Student: One leucine on the target, a plasmid stabilization system protein from Archaea, lies right where the strands and second helix of our 93-residue minibinder converge.

The target sequence is MIKPSKVKFISDELEKDFNSLKDDDFIKKAIIRAIQDLKENAFCGIQIPKKLFPKEYVQKYGIKNLWKYDLPKGWRLLYTVTAENEVELISAILEWFNHKDYERRFGY

The starting binder is SPLVSIKFEYKGKNYALNVYASDGGSGFFLLYRIEVVDANGKVVDVSLSELKKILSAIQSQLKAKGDEEDLEVVNFLYDEVDKELKEIARNAQ

Predicted starting complex, target first:
Amino acid sequence: MIKPSKVKFISDELEKDFNSLKDDDFIKKAIIRAIQDLKENAFCGIQIPKKLFPKEYVQKYGIKNLWKYDLPKGWRLLYTVTAENEVELISAILEWFNHKDYERRFGY
Amino acid sequence: SPLVSIKFEYKGKNYALNVYASDGGSGFFLLYRIEVVDANGKVVDVSLSELKKILSAIQSQLKAKGDEEDLEVVNFLYDEVDKELKEIARNAQ
């Protein structure tokens, strides 16, 4: 399914973190591309099962769904999709992080 | 306590797959820690390659039981492990 969305950051603080990234930074460019893809299709990521939702996201943000967009070089971007109104969707960016932190959990 | 605990049989023995949210620091990182524990609750050392085989066996058992909610979790974990194995193989070239 393809549905366009508006893209925003879950908080002003996260948006400031994004804006503070240097324009030539690989991760800033990767997030800009992800934002473009999410604008075209809110569902372009991989949906995370509800049993795996972190309690902090549910308690703090009340998410009803959680999606992962795979970024290059082992980075991941997490977002949730909600309705802005009866016809428009919002993709809200929650966090991005480097996949290398998973290595502490497997095969270390 | 784990987010999910799934009992399964593998090579004639009983185990549990335990999935934890990572507690590696910042509260918003989505990091999963997966443990395989034996019938006595002891953590079993498992390579990523062996974990993929275990997850496939769990998929089959959950399909037979009709447990769609746990199957959704295991399908997601299988895909994540498969992706990591492919990345490791690519980087070893």
């Amino acid at each position: 399914m393809i549905k366009p969305s508006k893209v925003k950051f879950i908080s002003d603080e996260l948006e400031k973190d994004f804006n503070s990234l240097k324009d030539d930074d690989f991760i800033k460019k990767a997030i800009i591309r992800a934002i473009q893809d999410l604008k075209e299709n809110a569902f372009c990521g991989i949906q995370i099962p509800k049993k795996l939702f972190p309690k902090e996201y549910v308690q703090k943000y009340g998410i009803k769904n959680l999606w992962k967009y795979d970024l290059p070089k082992g980075w991941r971007l997490l977002y949730t999709v909600t309705a802005e109104n009866e016809v428009e969707l919002i993709s809200a960016i929650l966090e991005w992080f480097n996949h290398k932190d998973y290595e502490r959990r497997f095969g270390y | 306590s784990p987010l999910v605990s799934i009992k399964f049989e593998y090579k004639g023995k009983n185990y549990a797959l335990n999935v934890y949210a990572s507690d590696g620091g910042s509260g918003f990182f989505l990091l999963y820690r997966i443990e395989v524990v034996d019938a006595n609750g002891k953590v079993v050392d498992v390579s990523l390659s062996e974990l993929k085989k275990i997850l496939s066996a769990i998929q089959s058992q959950l399909k037979a039981k009709g447990d769609e909610e746990d199957l959704e979790v295991v399908n997601f974990l299988y895909d994540e492990v498969d992706k990591e194995l492919k990345e490791i193989a690519r980087n070893a070239q």

What surrounds that leucine?

Tutor: The target's Leu52 belongs to a ridge with Ile48, Pro49 and Lys51. The site continues across strands bearing Lys68, Asp70, Arg76, Glu95 and Phe97 to a tail with His99, Tyr102 and Phe106. All structures and binding effects here come from a model, with nothing measured. Each trial makes replacements in the running best binder, and they are kept only if the prediction improves.

Student: Would you rate the first trial, I34N with E69D, as positive, negative or null for affinity?

Tutor: Null, by prediction. The binder's strand residue 34 leaves the target's Phe106, as do binder Leu48 and Leu51. In the second helix, the shorter Asp69 loses the salt bridge to target Lys51. The contacts don't explain why these losses cost so little.

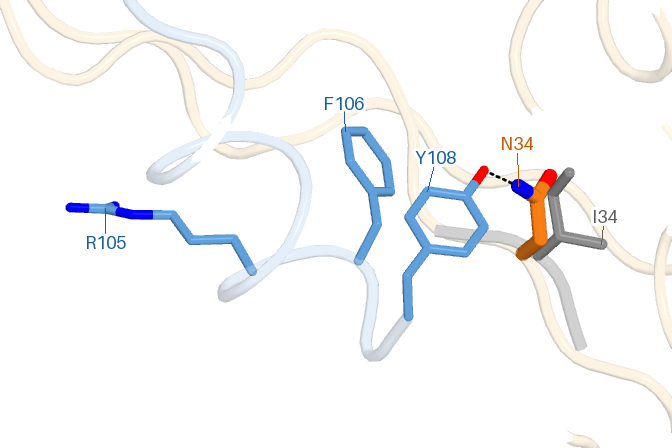
I34N near the target's Arg105, Phe106 and Tyr108, with the old side chain gray, the new one orange and target residues blue. In every panel, a dashed line is a polar contact in that particular model; some don't hold up in repeat predictions, and the text doesn't count them.

Student: In what direction, if any, would G27K with F76N move binding?

Tutor: Downward, the model predicts. Phe76, in the binder's second helix, spans the target's Ile46, Ile48, Pro49, Leu52 and Lys68. Small, polar asparagine keeps only Pro49 and Leu52, and the pose shifts. Lys27 finds no lasting partner, so lost nonpolar cover is a plausible cause.

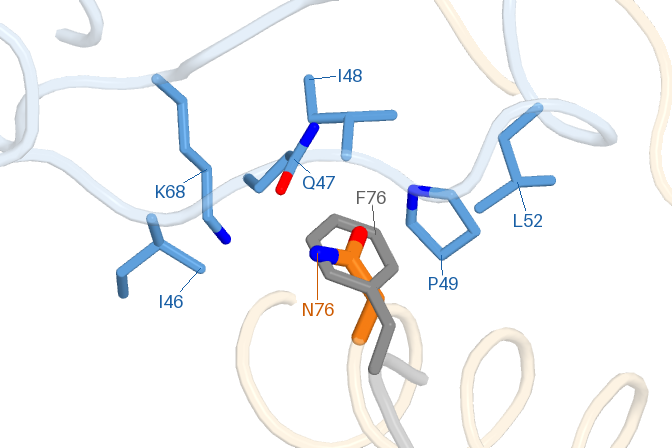
F76N beside the target's Ile46, Ile48, Pro49, Leu52 and Lys68.

Student: Does the variant with L30V and F76M outperform the running best?

Tutor: No, it is predicted to underperform. The binder's Met76 retains most of the ring's partners but misses target Ile46. In the binder's loop, Leu30 rests against target Pro54, Leu78 and Phe97, whereas valine only grazes the surface. Either replacement could be responsible.

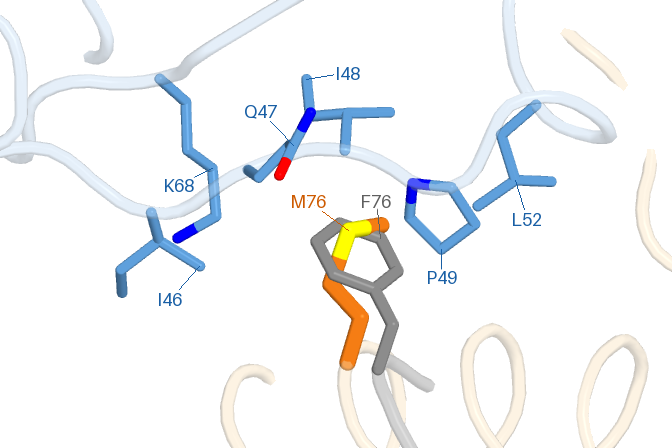
F76M beside the target's Ile46, Ile48, Pro49, Leu52 and Lys68.

Student: Is L30M with L48M an improvement?

Tutor: No, its computed binding is on par. The binder's Met30 keeps target Leu78 and Phe97, exchanging Pro54 for Ile48. Met48, in the binder's first helix, still meets target Phe106. Flexible, nonpolar methionine seems a fair substitute for leucine in both places.

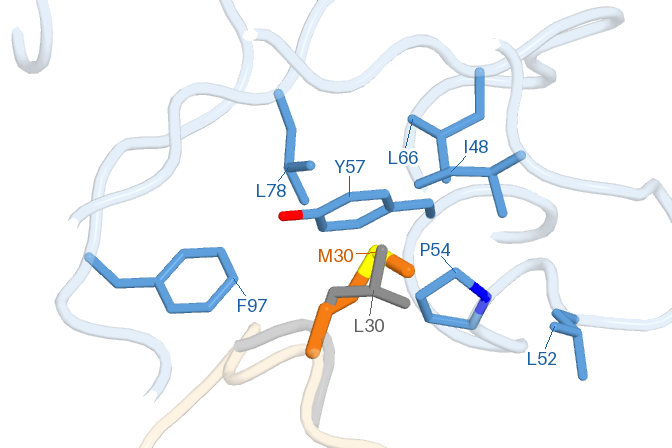
L30M among the target's Ile48, Pro54, Leu78 and Phe97.

Student: Label L3I with F29W as gain, loss or neutral.

Tutor: Neutral, as modelled. The binder's Ile3, in the first strand, preserves the contact with target Leu52. Its loop residue Phe29 lies against target Glu95 and Phe97, with a backbone hydrogen bond to Glu95. Tryptophan gives these up and just brushes His99 in a shifted pose, so that arrangement appears dispensable here.

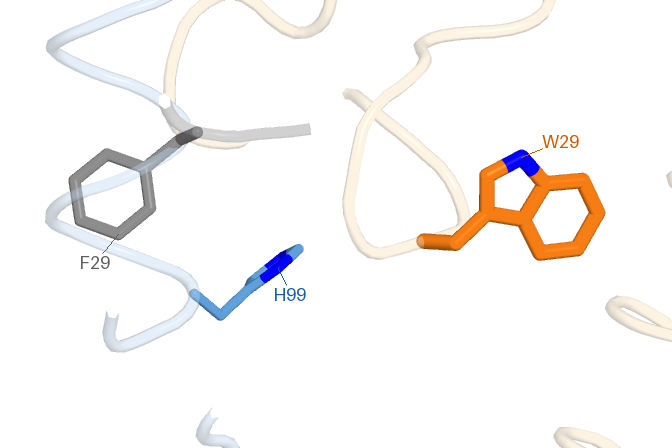
F29W near the target's His99, with the old binder laid onto the new pose.

Student: Could L30F with R33L weaken the interaction?

Tutor: Unlikely; predicted binding stays similar. The pose shifts, and the binder's Phe30 leaves target Pro54 and Leu78 to sit among Phe97, His99 and Tyr102. Binder Leu33 touches target Arg105 as the arginine did. One set of contacts seems to stand in for another.

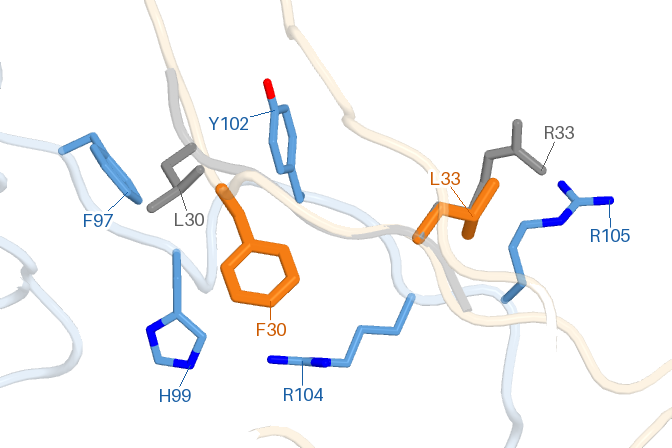
L30F and R33L near the target's Phe97, His99, Tyr102 and Arg105, with the old binder laid onto the new pose.

Student: How would you rate L30H with I34R?

Tutor: Null, most likely, going by the model. The binder's His30 only skims target Glu95 and Phe97, and Arg34 abandons Phe106 as the pose moves. Both positions turn polar at little predicted cost, suggesting that neither nonpolar contact is essential in this design.

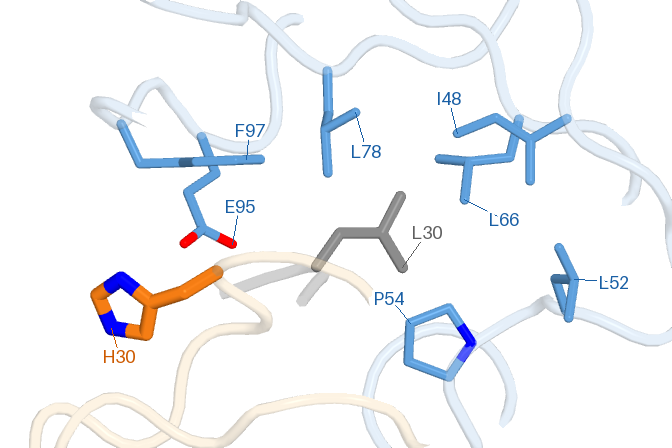
L30H near the target's Pro54, Leu78, Glu95 and Phe97.

Student: Which way would G27L with F28L move binding?

Tutor: Neither way; the prediction stays put. In a shifted pose, the binder's Leu27 reaches target Tyr57, formerly a partner of binder Phe28. Leu28 moves from Tyr57, Tyr61 and Glu95 to the target's Ile48, Leu78 and Phe97. The loop apparently has several comparable ways to lie.

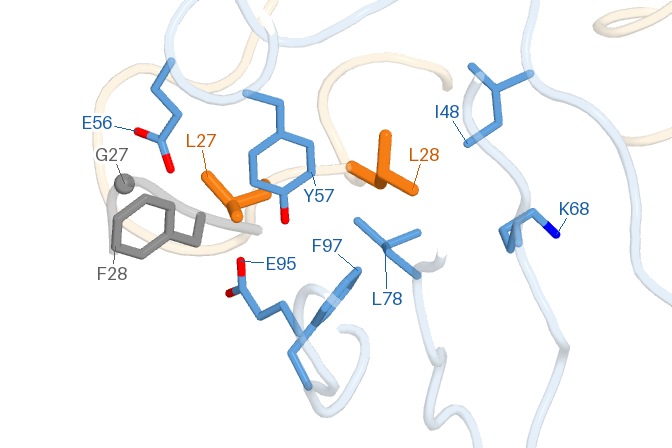
G27L and F28L near the target's Ile48, Tyr57, Leu78 and Phe97, with the old binder laid onto the new pose.

Student: Does V73T with F76M outperform the running best?

Tutor: No, it is predicted to underperform badly, and the model cannot place the binder reliably. The binder's Val73 normally nestles against target Lys51 and Leu52. Threonine may put an unwelcome hydroxyl there while Met76 loosens the neighboring packing, but without a trustworthy structure that remains conjecture.

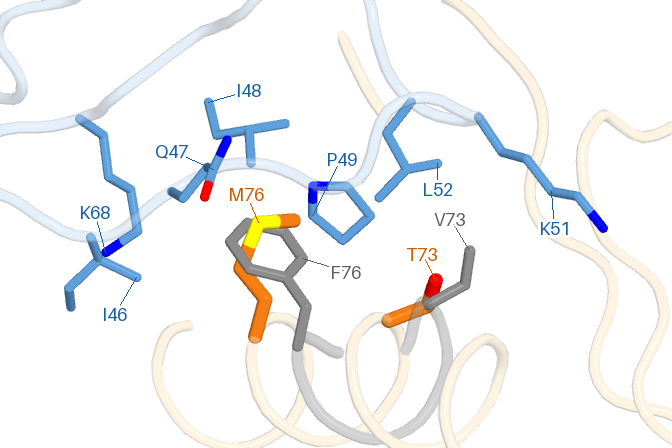
V73T and F76M near the target's Ile48, Pro49, Lys51 and Leu52.

Student: Is L31D with F76Y an improvement?

Tutor: Yes, a predicted improvement, and it becomes the running best. The binder's Tyr76 keeps the ring against target Ile46, Ile48, Pro49 and Leu52 and adds a hydrogen bond to Lys68. Binder Asp31 trades leucine's contacts with target Phe97 and Arg105 for a hydrogen bond to His99. Either new bond, or both, may help.

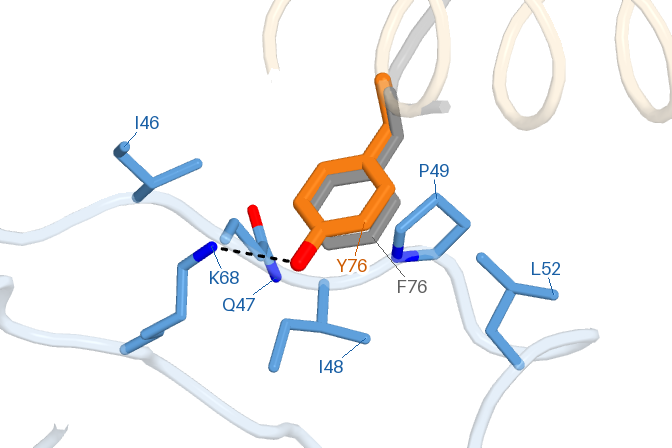
F76Y beside the target's Ile46, Ile48, Pro49, Leu52 and Lys68.

Student: Is G25I with V73I a gain, a loss or neutral?

Tutor: A predicted loss. The binder's Ile25 makes no lasting target contact. Ile73 adds target Pro49 to Lys51 and Leu52, but the pose shifts and binder Asp70 loses its salt bridge to Lys51. Extra bulk may displace the helix, though the loop could also miss its flexible glycine.

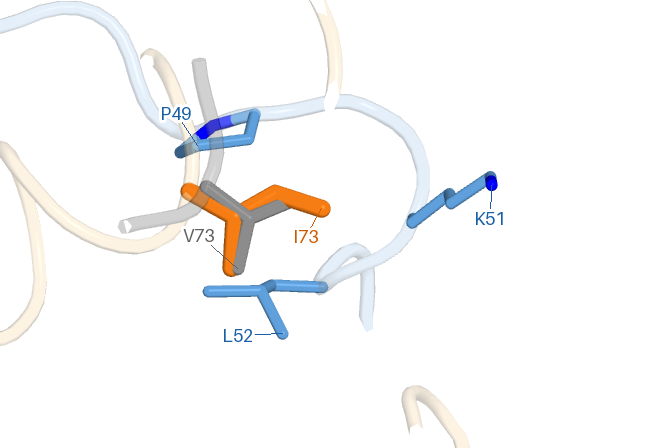
V73I against the target's Pro49, Lys51 and Leu52.

Student: Could E80K with K83E weaken the interaction?

Tutor: Yes, the model expects it to. In the binder's second helix, Glu80 pairs with target Lys68 and Lys83 with target Asp70. Swapping the charges breaks both salt bridges and shifts the pose. Binder Lys80 now faces the target's positive Lys68 and Arg76, which probably repel it, while Glu83 goes unpaired.

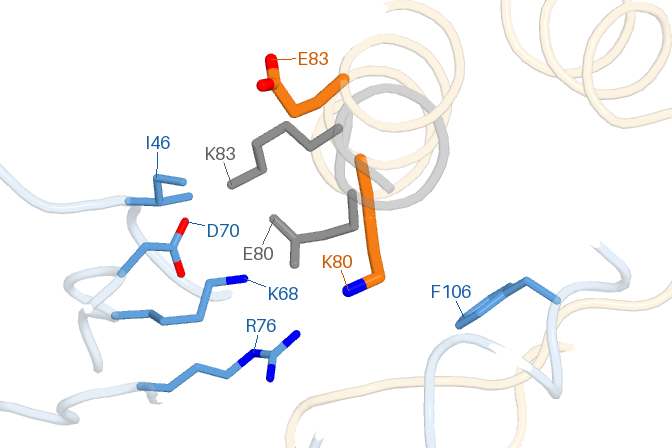
E80K and K83E near the target's Lys68, Asp70 and Arg76.

Student: How would you rate E69A with E72S?

Tutor: Negative, by prediction. The binder's Ala69 still touches target Lys51 but cannot form a salt bridge, and Ser72 retains little of glutamate's contact with target Pro49. The pose shifts. Losing that bridge was tolerated in the first trial, so the smaller side chains or the removal of both charges may matter more.

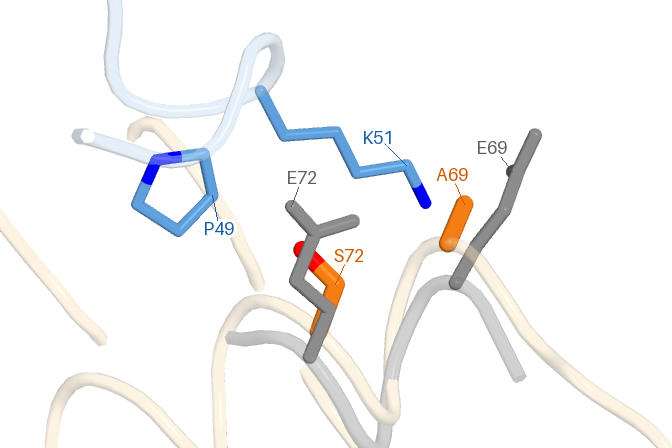
E69A and E72S beside the target's Pro49 and Lys51.

Student: In what direction would R33Q with Y76W move binding?

Tutor: Sharply downward, as computed. The binder's Trp76 stays on target Ile48, Pro49 and Leu52 but loses Ile46 and the hydrogen bond to Lys68. Binder residue 33 only grazes target Arg105 before and after. That suggests the larger ring fits poorly, although the replacements aren't separated.

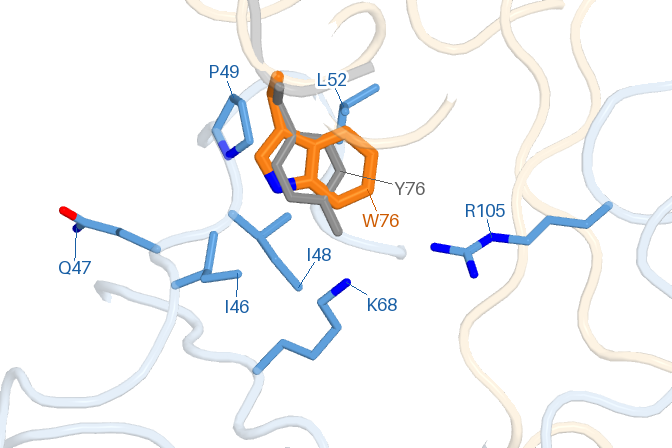
Y76W beside the target's Ile46, Ile48, Pro49, Leu52 and Lys68.

Student: Does L30G with E80D outperform the running best?

Tutor: Yes, by a large predicted margin, and both replacements carry forward. The binder's Gly30 surrenders leucine's nonpolar contacts, including target Leu78 and Phe97, and makes a backbone hydrogen bond to Glu95. In the shifted pose, binder Phe28 takes up Phe97. Binder Asp80 keeps the salt bridge to target Lys68, adds one to Arg76 and hydrogen-bonds to Tyr102.

Student: How could smaller side chains help?

Tutor: Glycine may let the loop settle differently, while the shorter acid may center its charge among those partners. The trial cannot divide the credit.

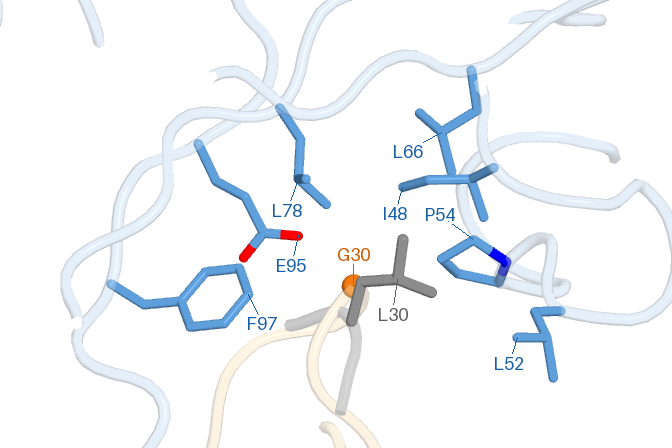
L30G near the target's Pro54, Leu78, Glu95 and Phe97.

Student: Is E72D with I88V an improvement?

Tutor: Yes, the prediction improves, making this the running best. Both replacements shorten side chains in the binder's second helix while preserving their chemistry. Asp72 still meets target Pro49, and Val88 still meets target Tyr108. The unchanged partners offer no explanation for the gain.

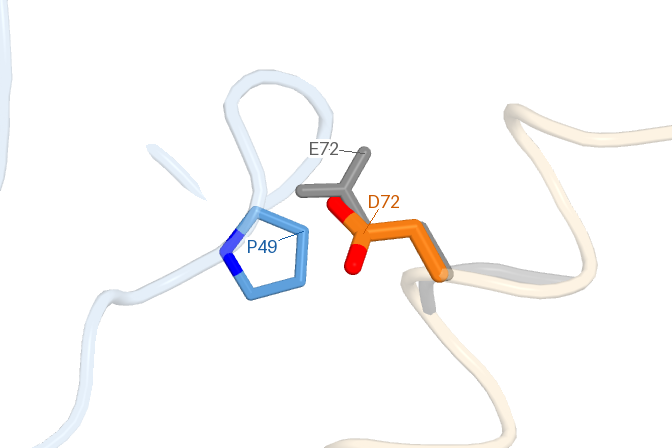
E72D beside the target's Pro49.

Student: Label E69D with V73Y as gain, loss or neutral.

Tutor: A large predicted loss, with no dependable placement of the binder. Beforehand, binder Glu69 touches target Lys51, and Val73 fits against Pro49, Lys51 and Leu52. E69D was tolerated in an earlier design, so I suspect that tyrosine is too bulky for valine's place.

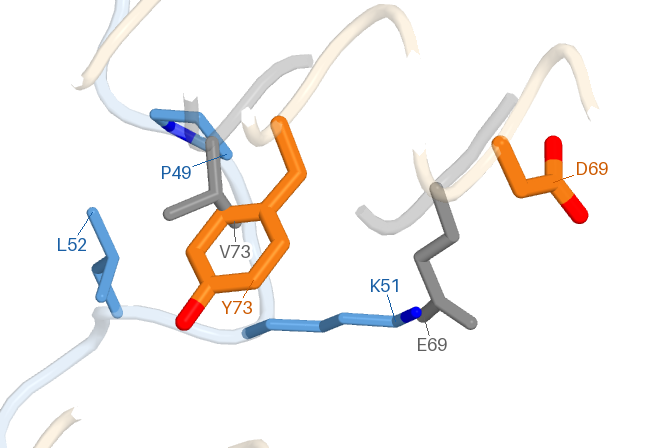
E69D and V73Y near the target's Pro49, Lys51 and Leu52.

Student: Could I34L with L48F weaken the interaction?

Tutor: Yes, greatly, according to the model. The binder's Phe48 keeps leucine's partners, target Tyr102, Phe106 and Tyr108, but loses the backbone hydrogen bond to Gly107. Binder Leu34, where isoleucine hardly reached Phe106, gains target Tyr102 and a backbone bond to Arg105. The ring may crowd the target's tail, but these contacts hardly account for so large a drop.

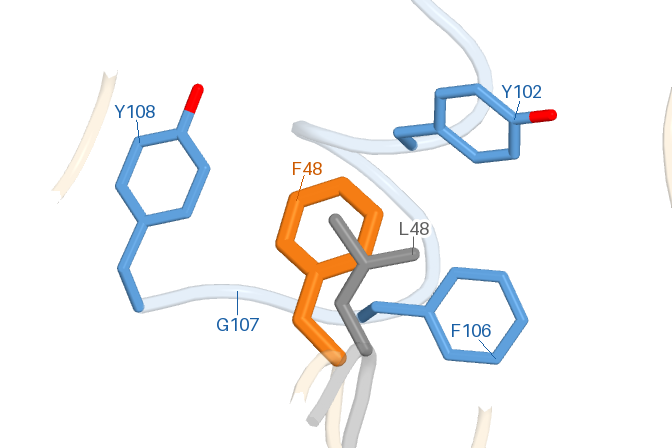
L48F among the target's Tyr102, Phe106, Gly107 and Tyr108.

Student: How would you rate D31E with D80P?

Tutor: Strongly negative, by prediction. The binder's Pro80 forfeits the acid's bonds to target Lys68, Arg76 and Tyr102, and may distort the helix, since proline lacks a backbone NH. The longer binder Glu31 loses target Phe97 and the hydrogen bond to His99. The pose shifts, and both replacements plausibly contribute.

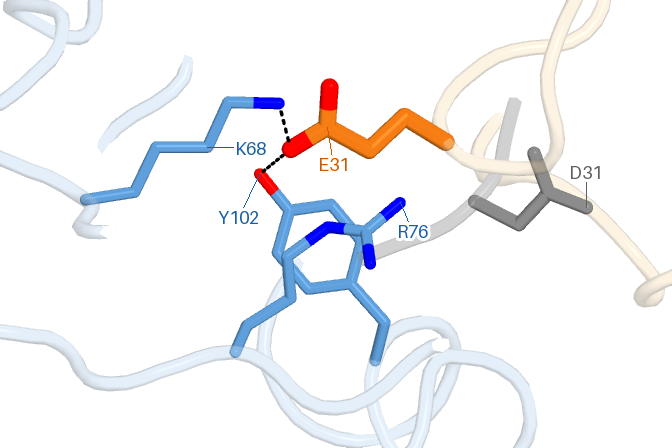
D31E near the target's Lys68, Arg76 and Tyr102, with the old binder laid onto the new pose.

Student: Which design is best overall?

Tutor: The one carrying L30G, L31D, E72D, F76Y, E80D and I88V. It is predicted to bind far better than the start, with a confidently modelled interface.

Its sequence is SPLVSIKFEYKGKNYALNVYASDGGSGFFGDYRIEVVDANGKVVDVSLSELKKILSAIQSQLKAKGDEEDLDVVNYLYDDVDKELKEVARNAQ

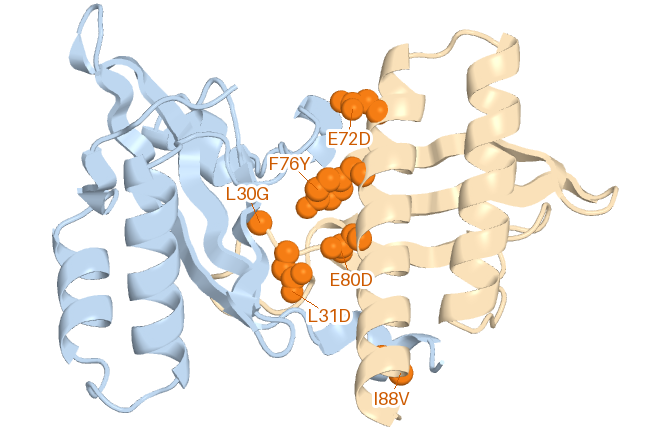
The whole final complex, with the target pale blue, the binder pale orange and side chains that differ from the start as orange spheres.

Student: So what does this target want from a binder?

Tutor: The predictions favor a closely fitted second helix, bearing in mind that every replacement came paired with another. Against the target's ridge, from Ile46 to Leu52, they favor compact, nonpolar valine at binder position 73 and a single aromatic ring at 76, with tyrosine in the best design. They also favor a short acid at binder 80 facing target Lys68, Arg76 and Tyr102, and lysine at 83 facing target Asp70. Acids at binder 69, 70 and 72 line the target's Pro49 and Lys51.

The binder's loop is more forgiving. Its best modelled form has Gly30 bonding to target Glu95, Asp31 bonding to His99, and Phe28 covering Phe97. Binder Leu48 and Val88 supply moderate nonpolar side chains for the target's aromatic tail.

The predictions disfavor the variants with a polar or larger residue at binder 73, with asparagine, methionine or tryptophan at 76, or with phenylalanine at 48. They also argue against trimming 69 and 72 to small neutral residues, swapping the charges at 80 and 83, or putting proline at 80.